User: Which surface of the target does this nanobody cover? The target is a YdhG-like domain-containing protein from Cytophagia.

Target: MVEYADADDFLASQTPEIRQLLSYVRQLVMVAHPKMRERFMYNNTLFFMCLDYVCYFGKIQKTKGVEIAFVKGFLLKDEAGVLESKGRKIIRGMTFQNLKDFQAREEAFLEVLQEAILLNETQPQKTFAKIMFERRKK

Starting nanobody: QLQLVESGGGLVQAGGSMRLSCAASGTIENKVLGWHRQAPGKQRELVAKILGDITFYDDSVKGRFTISRDNTKNTVYLQMNSLKVEDTAVYYCAALRLMGRLQYYWGQGTQVTVSS

In silico complex, binder last:
């Protein structure tokens, strides 16, 4: 696996369809809150943080698209019922094949994103680090 | 409250060009900006949108229409070239505020009529 130096190089390495999708979602998430920050981490994972982790770009599959995963997904009400567990206890996500697919469900994604930001603002004690630590002890 | 006012619509011959403008009463920076259209008897549909420098176009207008913005003038544009009778519709400017609670802002619409 090639390790990229930053998010720009990583996105540039993707197919045109995936690059278009990820570039749009990256910008969309970054402008959703003035304190939103991105962090490109080990294993080519782009995380978004607003007071704590919010979401990240999951594994990219050319034929199935990209999951955008919410690190505290199990705590989100998800009124529209759009998040997928895929057998995971904590993380939940939405999977998009391309930008057109994302546009069709963009409003639902944005509602989940706003809920995730609000969770970090109203329950700052429930950090992702603490949730992962406590879950391991059970 | 952000207000949006469209201008530039009217009658144009097929194959012609037209530029729509949308003046905003406040900042358009950090918003998803777009043009939608509604033909008689049809649902309103997305035509084009822009976020930062990233644009999206419906397949029916790709290569013919160009969305742009001027943040200093708080104005969104839609340059429409190679117009077809099928492009006849009321065109609406839209803005989506992403920070905090989602808020959509819509203009009143401007009629575009393409004659054969």
């Amino acid at each position: 696996m090639v390790e990229y130096a930053d998010a720009d190089d990583f996105l540039a390495s993707q197919t045109p369809e995936i690059r278009q999708l990820l570039s749009y979602v990256r910008q969309l998430v970054m402008v959703a809150h003035p304190k939103m920050r991105e962090r490109f981490m080990y294993n080519n994972t782009l995380f978004f943080m607003c007071l704590d982790y919010v979401c990240y770009f999951g594994k990219i599959q050319k034929t199935k698209g990209v999951e955008i995963a919410f690190v505290k997904g199990f705590l989100l009400k998800d009124e529209a019922g759009v998040l997928e567990s895929k057998g995971r206890k904590i993380i939940r996500g939405m999977t998009f094949q391309n930008l057109k697919d994302f546009q069709a469900r963009e409003e639902a994604f944005l509602e989940v994103l706003q809920e995730a930001i609000l969770l970090n603002e109203t329950q700052p004690q429930k950090t992702f680090a603490k949730i992962m630590f406590e879950r391991r002890k059970k | 409250q952000l207000q949006l006012v469209e201008s530039g619509g009217g009658l144009v011959q097929a194959g012609g060009s037209m530029r729509l403008s949308c003046a905003a009463s406040g900042t358009i920076e950090n918003k998803v900006l777009g043009w939608h259209r509604q033909a008689p008897g049809k649902q309103r549909e997305l035509v084009a949108k822009i976020l930062g420098d990233i644009t999206f176009y419906d397949d029916s207008v790709k290569g013919r229409f160009t969305i742009s913005r001027d943040n200093t003038k708080n104005t969104v544009y839609l340059q429409m070239n190679s117009l077809k009778v099928e492009d006849t519709a009321v065109y609406y400017c839209a803005a989506l505020r992403l920070m905090g609670r989602l808020q959509y802002y819509w203009g009143q619409g401007t009629q575009v009529t393409v004659s054969s």

Advisor: It covers a mostly helical surface formed by two stretches of the target, Gln20 to Ala32 and Leu99 to Gln114, along with the loop residues His33 and Pro34. Numbering runs sequentially along each chain, without an antibody scheme. All structures and outcomes here are computed predictions, not laboratory measurements. Each step mutates the baseline, the best nanobody so far.

User: What do Asn30Ile in CDR1 and Met99Phe in CDR3 do?

Advisor: Asn30 rests against target Val31, and Met99 against target Pro34. The pair is expected to hurt, so the start remains the baseline. Phe99 reaches target His33 as well as Pro34, but Ile30 has no lasting contact, and binder Lys31 meets Val31 instead. Binder Lys49 also stops packing against target Gln103. The cost cannot be assigned to either mutation.

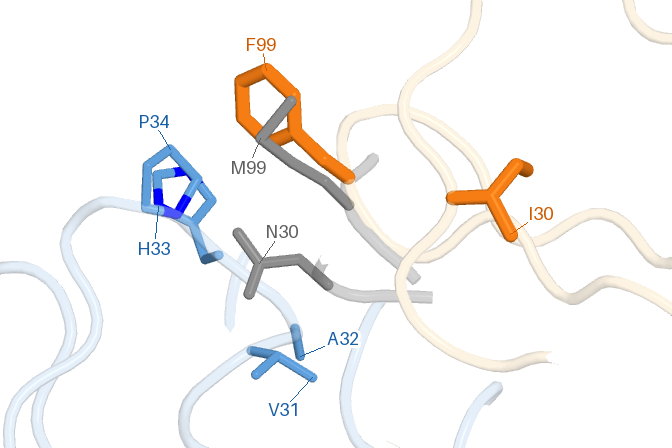
Met99Phe and Asn30Ile, with old side chains gray, new ones orange, and target Val31, Ala32, His33 and Pro34 blue. Throughout, dashed lines are the polar contacts of just the one model drawn; only those that persist from model to model count as bonds in the text.

User: And Val32Leu in CDR1 with Lys49Tyr in CDR2?

Advisor: Val32 grazes target Tyr24 and Leu28. Lys49 hydrogen-bonds to target Tyr24 and Gln103 and forms a salt bridge with Glu106. This variant is far less likely to bind, by the model. No reliable complex emerges, perhaps because tyrosine cannot supply the positive charge and both replacements add bulk.

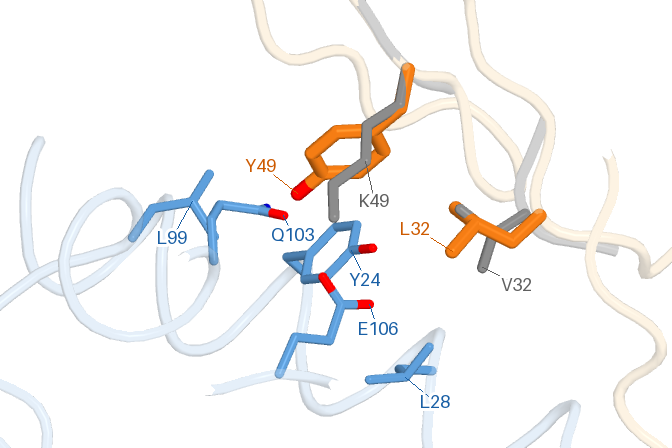
Lys49Tyr and Val32Leu, overlaid on the earlier pose, near target Tyr24, Leu28, Gln103 and Glu106.

User: What about Leu51Ser with Met99Val?

Advisor: Leu51, in CDR2, nestles against target Tyr24, Gln27 and Leu28, while Met99 touches target Pro34. The calculation strongly disfavors the pair and cannot place the nanobody with confidence. Serine is probably too small and polar for that largely hydrophobic patch, though Val99 may contribute.

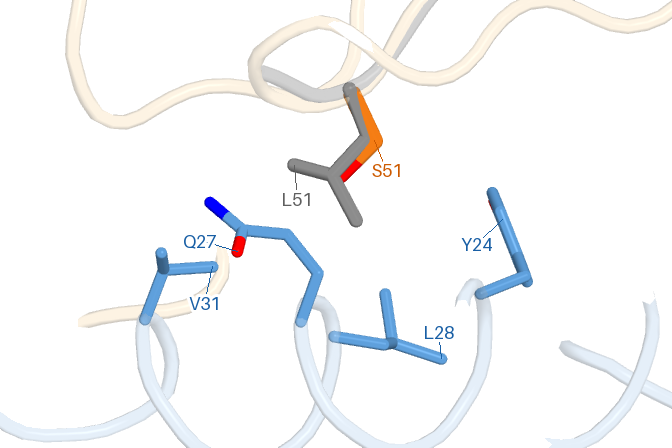
Leu51Ser, overlaid on the earlier pose, near target Tyr24, Gln27, Leu28 and Val31.

User: How do Met99Gln and Tyr104Thr, both in CDR3, fare?

Advisor: Met99 lies on target Pro34, and Tyr104 packs against and hydrogen-bonds to target Glu107. This step is predicted to stabilize the complex, and both mutations enter the baseline. Gln99 hydrogen-bonds to the backbone of target Val31 and touches Ala32 and Pro34, while Thr104 has no consistent partner. The Glu107 contact therefore seems dispensable, although either mutation could account for the gain.

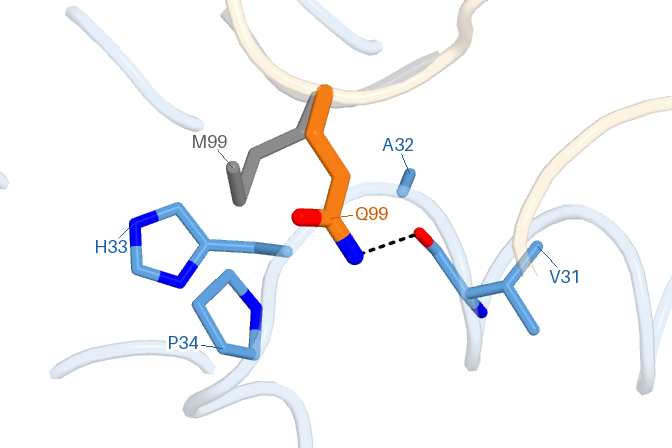
Met99Gln beside target Val31, Ala32, His33 and Pro34.

User: What happens with Lys49Ser and Gly100Leu?

Advisor: Lys49 engages target Gln103 and Glu106, and Gly100, in CDR3, just brushes target Gln114. The mutations are expected to hurt badly. With no dependable structure, the cause is uncertain, but a short, neutral serine could not keep the salt bridge.

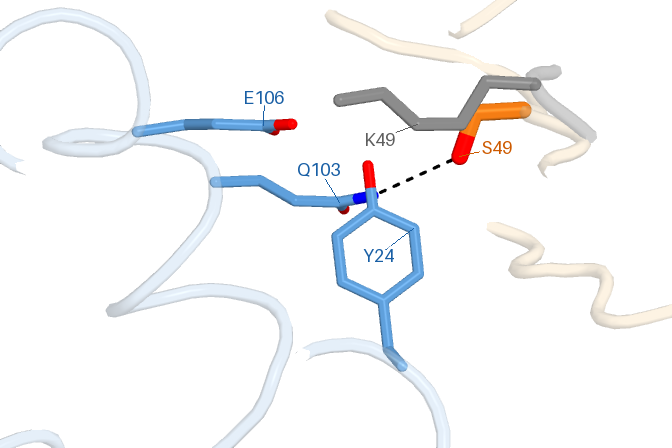
Lys49Ser near target Tyr24, Gln103 and Glu106.

User: And Ile54Leu with Phe56Gly, in CDR2?

Advisor: Ile54 sits on target Ser23 and Tyr24, and Phe56 on target Leu99 and Gln103. By the model, the variant is much less likely to bind, and its position on the target is unresolved. Removing a whole ring plausibly leaves a gap, though the change of shape at 54 may also matter.

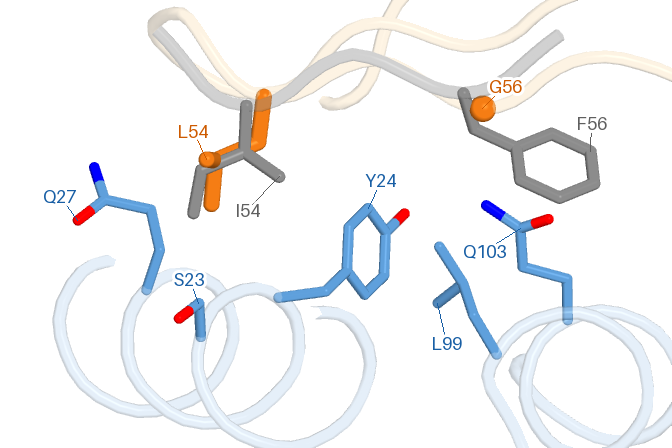
Ile54Leu and Phe56Gly with target Ser23, Tyr24, Leu99 and Gln103.

User: What does Gly52Ser do alone?

Advisor: Gly52, in CDR2, skims target Gln27. Predicted binding is essentially unchanged, and the baseline keeps glycine. Ser52 hydrogen-bonds to Gln27, but binder Gln99 loses its packing against target Pro34. These may offset each other, or the new bond may merely replace one to water.

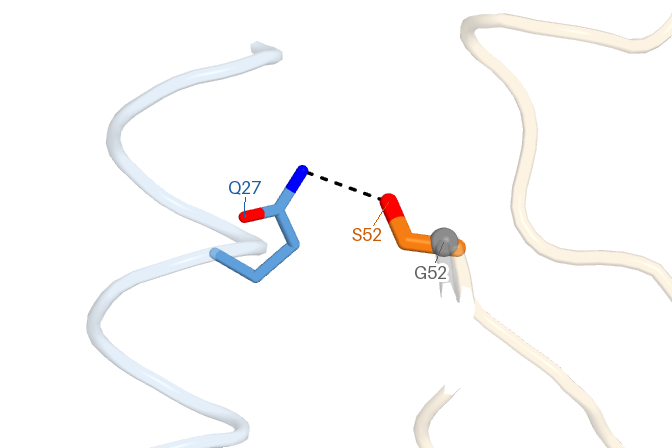
Gly52Ser beside target Gln27.

User: And Gly100Pro?

Advisor: Gly100 makes only glancing contact with target Gln114. Proline is favored by the calculation and joins the baseline. It hardly touches Gln114 either, but binder Leu98 gains packing against target Val31 and Ala32, and binder Asn30 returns to Val31. Binder Gln99 loses its hydrogen bond to the target backbone. Proline restricts backbone motion, so it may hold CDR3 in a shape that fits.

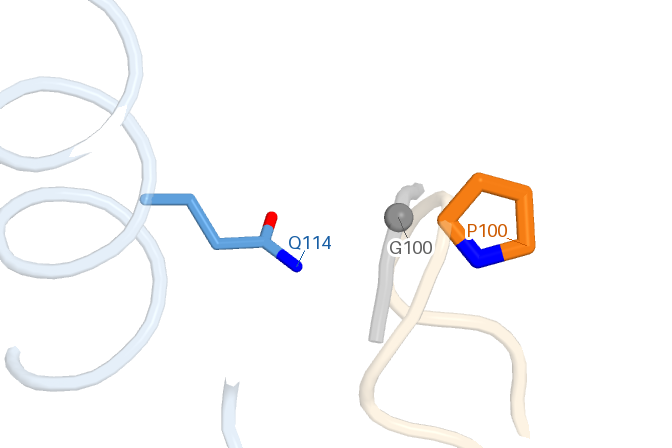
Gly100Pro near target Gln114.

User: What is the effect of Leu51Lys?

Advisor: Leu51 covers target Tyr24, Gln27 and Leu28. Lysine is predicted to destabilize the complex severely, leaving no trustworthy arrangement. This single mutation ties the effect to position 51, where burying a charge against hydrophobic side chains is probably costly.

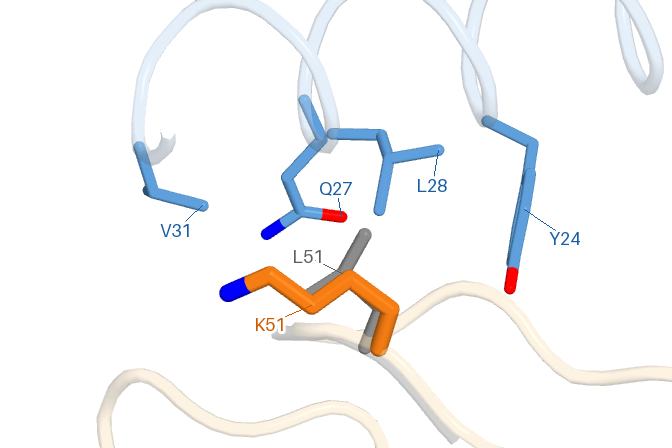
Leu51Lys with target Tyr24, Gln27, Leu28 and Val31.

User: How about Ile54Lys with Pro100His?

Advisor: Ile54 contacts target Ser23 and Tyr24, while Pro100 grazes target Gln114. The calculation disfavors this step. Lys54 keeps Ser23 but loses Tyr24, and His100 stays at the fringe of Gln114. Lost packing on the ring, a looser CDR3, or both could explain it.

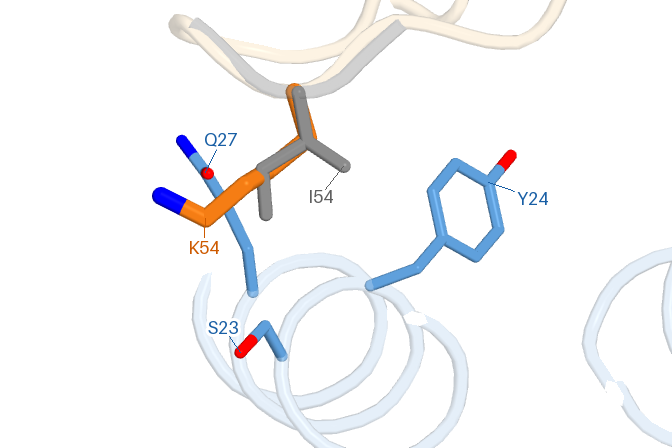
Ile54Lys near target Ser23, Tyr24 and Gln27.

User: And Asn30Tyr?

Advisor: Asn30 leans on target Val31. The mutation is expected to hurt greatly. Tyr30 finds no stable partner, and distant contacts change: framework Asp59 loses its salt bridge to target Lys100, and binder Leu98 and Leu102 leave target Leu28 and Gln114, respectively. Binder Lys49 gains packing on target Tyr24, and binder Thr104 a hydrogen bond to target Glu107, apparently without compensating. The large ring may shift how the whole nanobody sits.

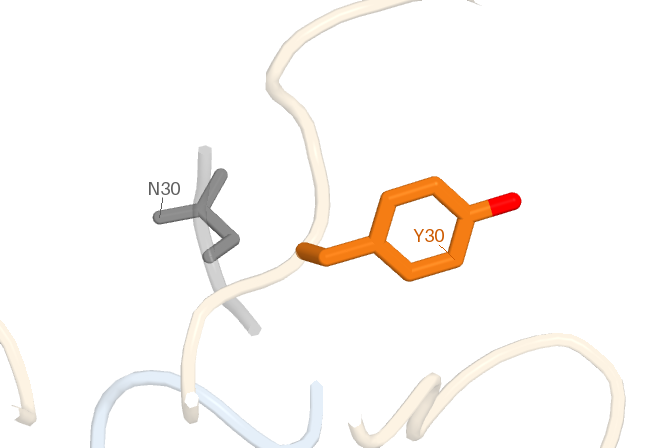
Asn30Tyr, with the old binder overlaid on the new pose and no target residue close enough to draw.

User: What do Phe56Leu and Gln99Trp do together?

Advisor: Phe56 now touches target Leu99, Lys100 and Gln103, and Gln99 touches target Pro34. The variant is more likely to bind, by the model, and becomes the baseline. Leu56 packs against target Tyr24, Leu99 and Gln103. Trp99 lies against target His33 and Pro34 and hydrogen-bonds to His33, while binder Leu98 loses target Leu110. The broad indole may suit the loop, and leucine the helical surface, but their contributions are not separated.

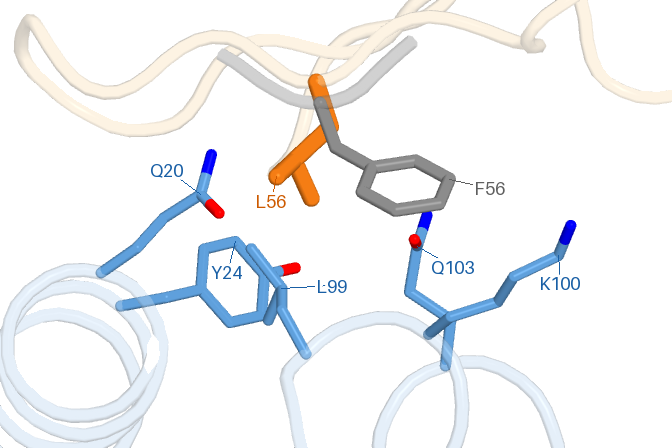
Phe56Leu among target Gln20, Tyr24, Leu99, Lys100 and Gln103.

User: What about Leu51Ile with Ile54Thr?

Advisor: Leu51 meets target Tyr24, Gln27 and Leu28, and Ile54 meets target Ser23 and Tyr24. The pair is predicted to destabilize the complex. Ile51 keeps its partners and adds target Val31, whereas Thr54 loses Ser23. Threonine offers less hydrophobic surface, and isoleucine's branching may fit less well despite the added contact.

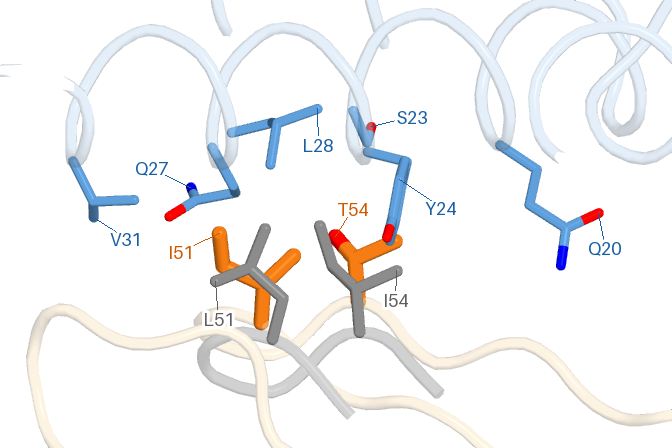
Leu51Ile and Ile54Thr with target Ser23, Tyr24, Gln27, Leu28 and Val31.

User: How does Leu51Lys fare on this baseline?

Advisor: Leu51 still rests on target Tyr24, Gln27 and Leu28. Lysine is again strongly disfavored by the calculation, with no credible placement. The changes at binder positions 56 and 99 evidently do not make it tolerable.

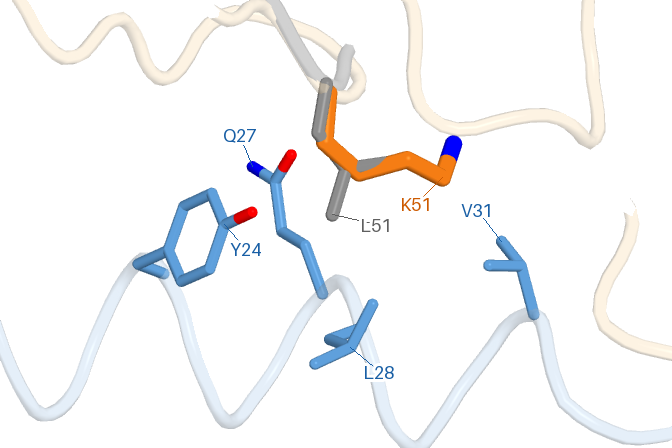
Leu51Lys near target Tyr24, Gln27, Leu28 and Val31.

User: And Lys49Leu with Leu56Gln?

Advisor: Both original residues touch target Tyr24 and Gln103. Lys49 also pairs with target Glu106, and Leu56 reaches target Leu99. This step is expected to hurt substantially. Leu49 has no salt bridge and only faint contacts, while Gln56 keeps Leu99 and hydrogen-bonds to Gln103 but loses Tyr24. Binder Ile54 picks up target Gln27, yet the bridge from binder Asp59 to target Lys100 breaks. The lost charge pairing and packing are likely causes.

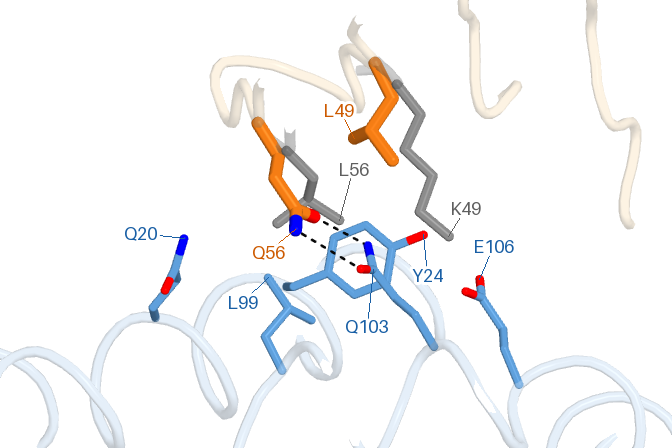
Leu56Gln and Lys49Leu with target Tyr24, Leu99, Gln103 and Glu106.

User: What happens with Leu51Asp and Arg101His?

Advisor: Leu51 occupies the patch at target Tyr24, Gln27 and Leu28, and Arg101, in CDR3, scarcely reaches target Gln114. The model makes this variant far less likely to bind and gives no reliable structure. Aspartate is costly to remove from water, which probably matters at 51, though His101 is not tested alone.

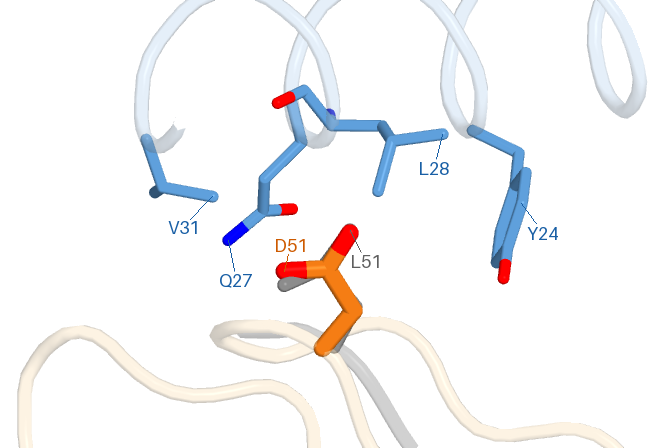
Leu51Asp with target Tyr24, Gln27, Leu28 and Val31.

User: How about Val32Ile with Leu51Val?

Advisor: Val32 lightly touches target Tyr24 and Leu28, and Leu51 packs against both and Gln27. The pair is predicted to destabilize the complex greatly. Val51 keeps the same partners and Ile32 settles on Leu28. Elsewhere, binder Asp53 and Ile54 gain target Gln27, and binder Leu98 regains target Leu110. However, binder Asn30 leaves target Val31, and binder Lys49 and Leu56 stop packing against target Gln103. The interface may shift, but these contacts do not explain so large a drop.

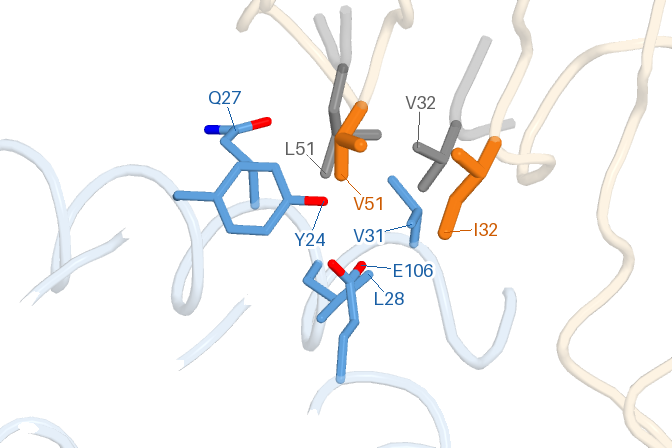
Leu51Val and Val32Ile near target Tyr24, Gln27, Leu28, Val31 and Glu106.

User: And Lys49Tyr with Leu102Tyr?

Advisor: Lys49 contacts target Tyr24, Gln103 and Glu106, while Leu102, in CDR3, lies along target Leu110, Glu111 and Gln114. The calculation heavily disfavors the pair and finds no convincing complex. Every variant that replaces Lys49 fares poorly, suggesting that its salt bridge matters, although each carries a second mutation. Here Tyr102 might also crowd the target helix.

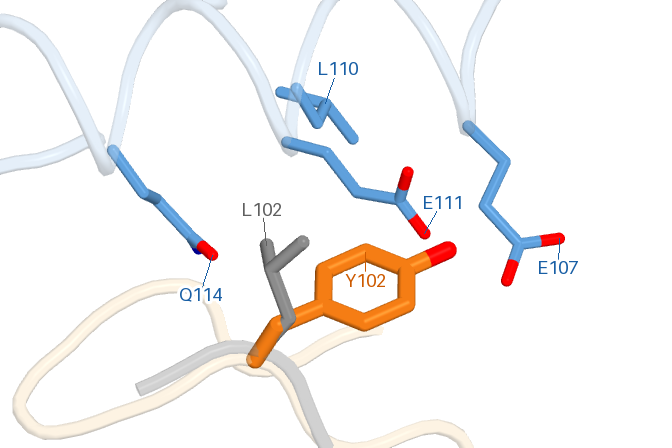
Leu102Tyr near target Glu107, Leu110, Glu111 and Gln114.

User: Which design ranks highest overall?

Advisor: The one carrying Phe56Leu, Met99Trp, Gly100Pro and Tyr104Thr relative to the start. By the model, it is far more likely to bind than the starting nanobody, and its interface is predicted with confidence.

Sequence: QLQLVESGGGLVQAGGSMRLSCAASGTIENKVLGWHRQAPGKQRELVAKILGDITLYDDSVKGRFTISRDNTKNTVYLQMNSLKVEDTAVYYCAALRLWPRLQTYWGQGTQVTVSS

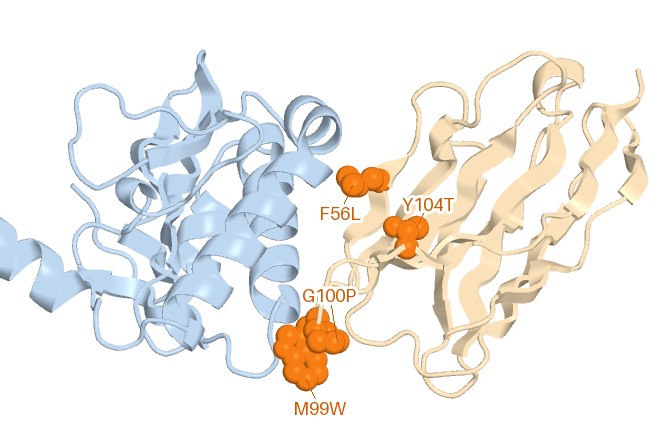
The whole final complex, with the target pale blue, the binder pale orange and side chains that differ from the start as orange spheres.

User: What does this target want from a binder?

Advisor: The predictions favor a hydrophobic CDR2 cluster around target Tyr24, with leucine at 51, isoleucine at 54 and leucine at 56, where phenylalanine also fits. Beside it they favor charge pairs, from binder Lys49 to target Glu106 and from binder Asp59 to target Lys100.

In CDR3, the favored design sets Leu98 against target Leu28 and Ala32, Trp99 over target His33 and Pro34, and Leu102 along target Leu110, Glu111 and Gln114. Proline is preferred at binder position 100, probably for loop shape, and an aromatic residue at 104 appears unnecessary.

The clearest things to avoid are lysine at 51 and tyrosine in place of Asn30, each strongly disfavored alone. Paired mutations also argue against replacing Lys49, putting polar side chains at 54, using glycine or glutamine at 56, or exchanging Leu51 even for its close relatives.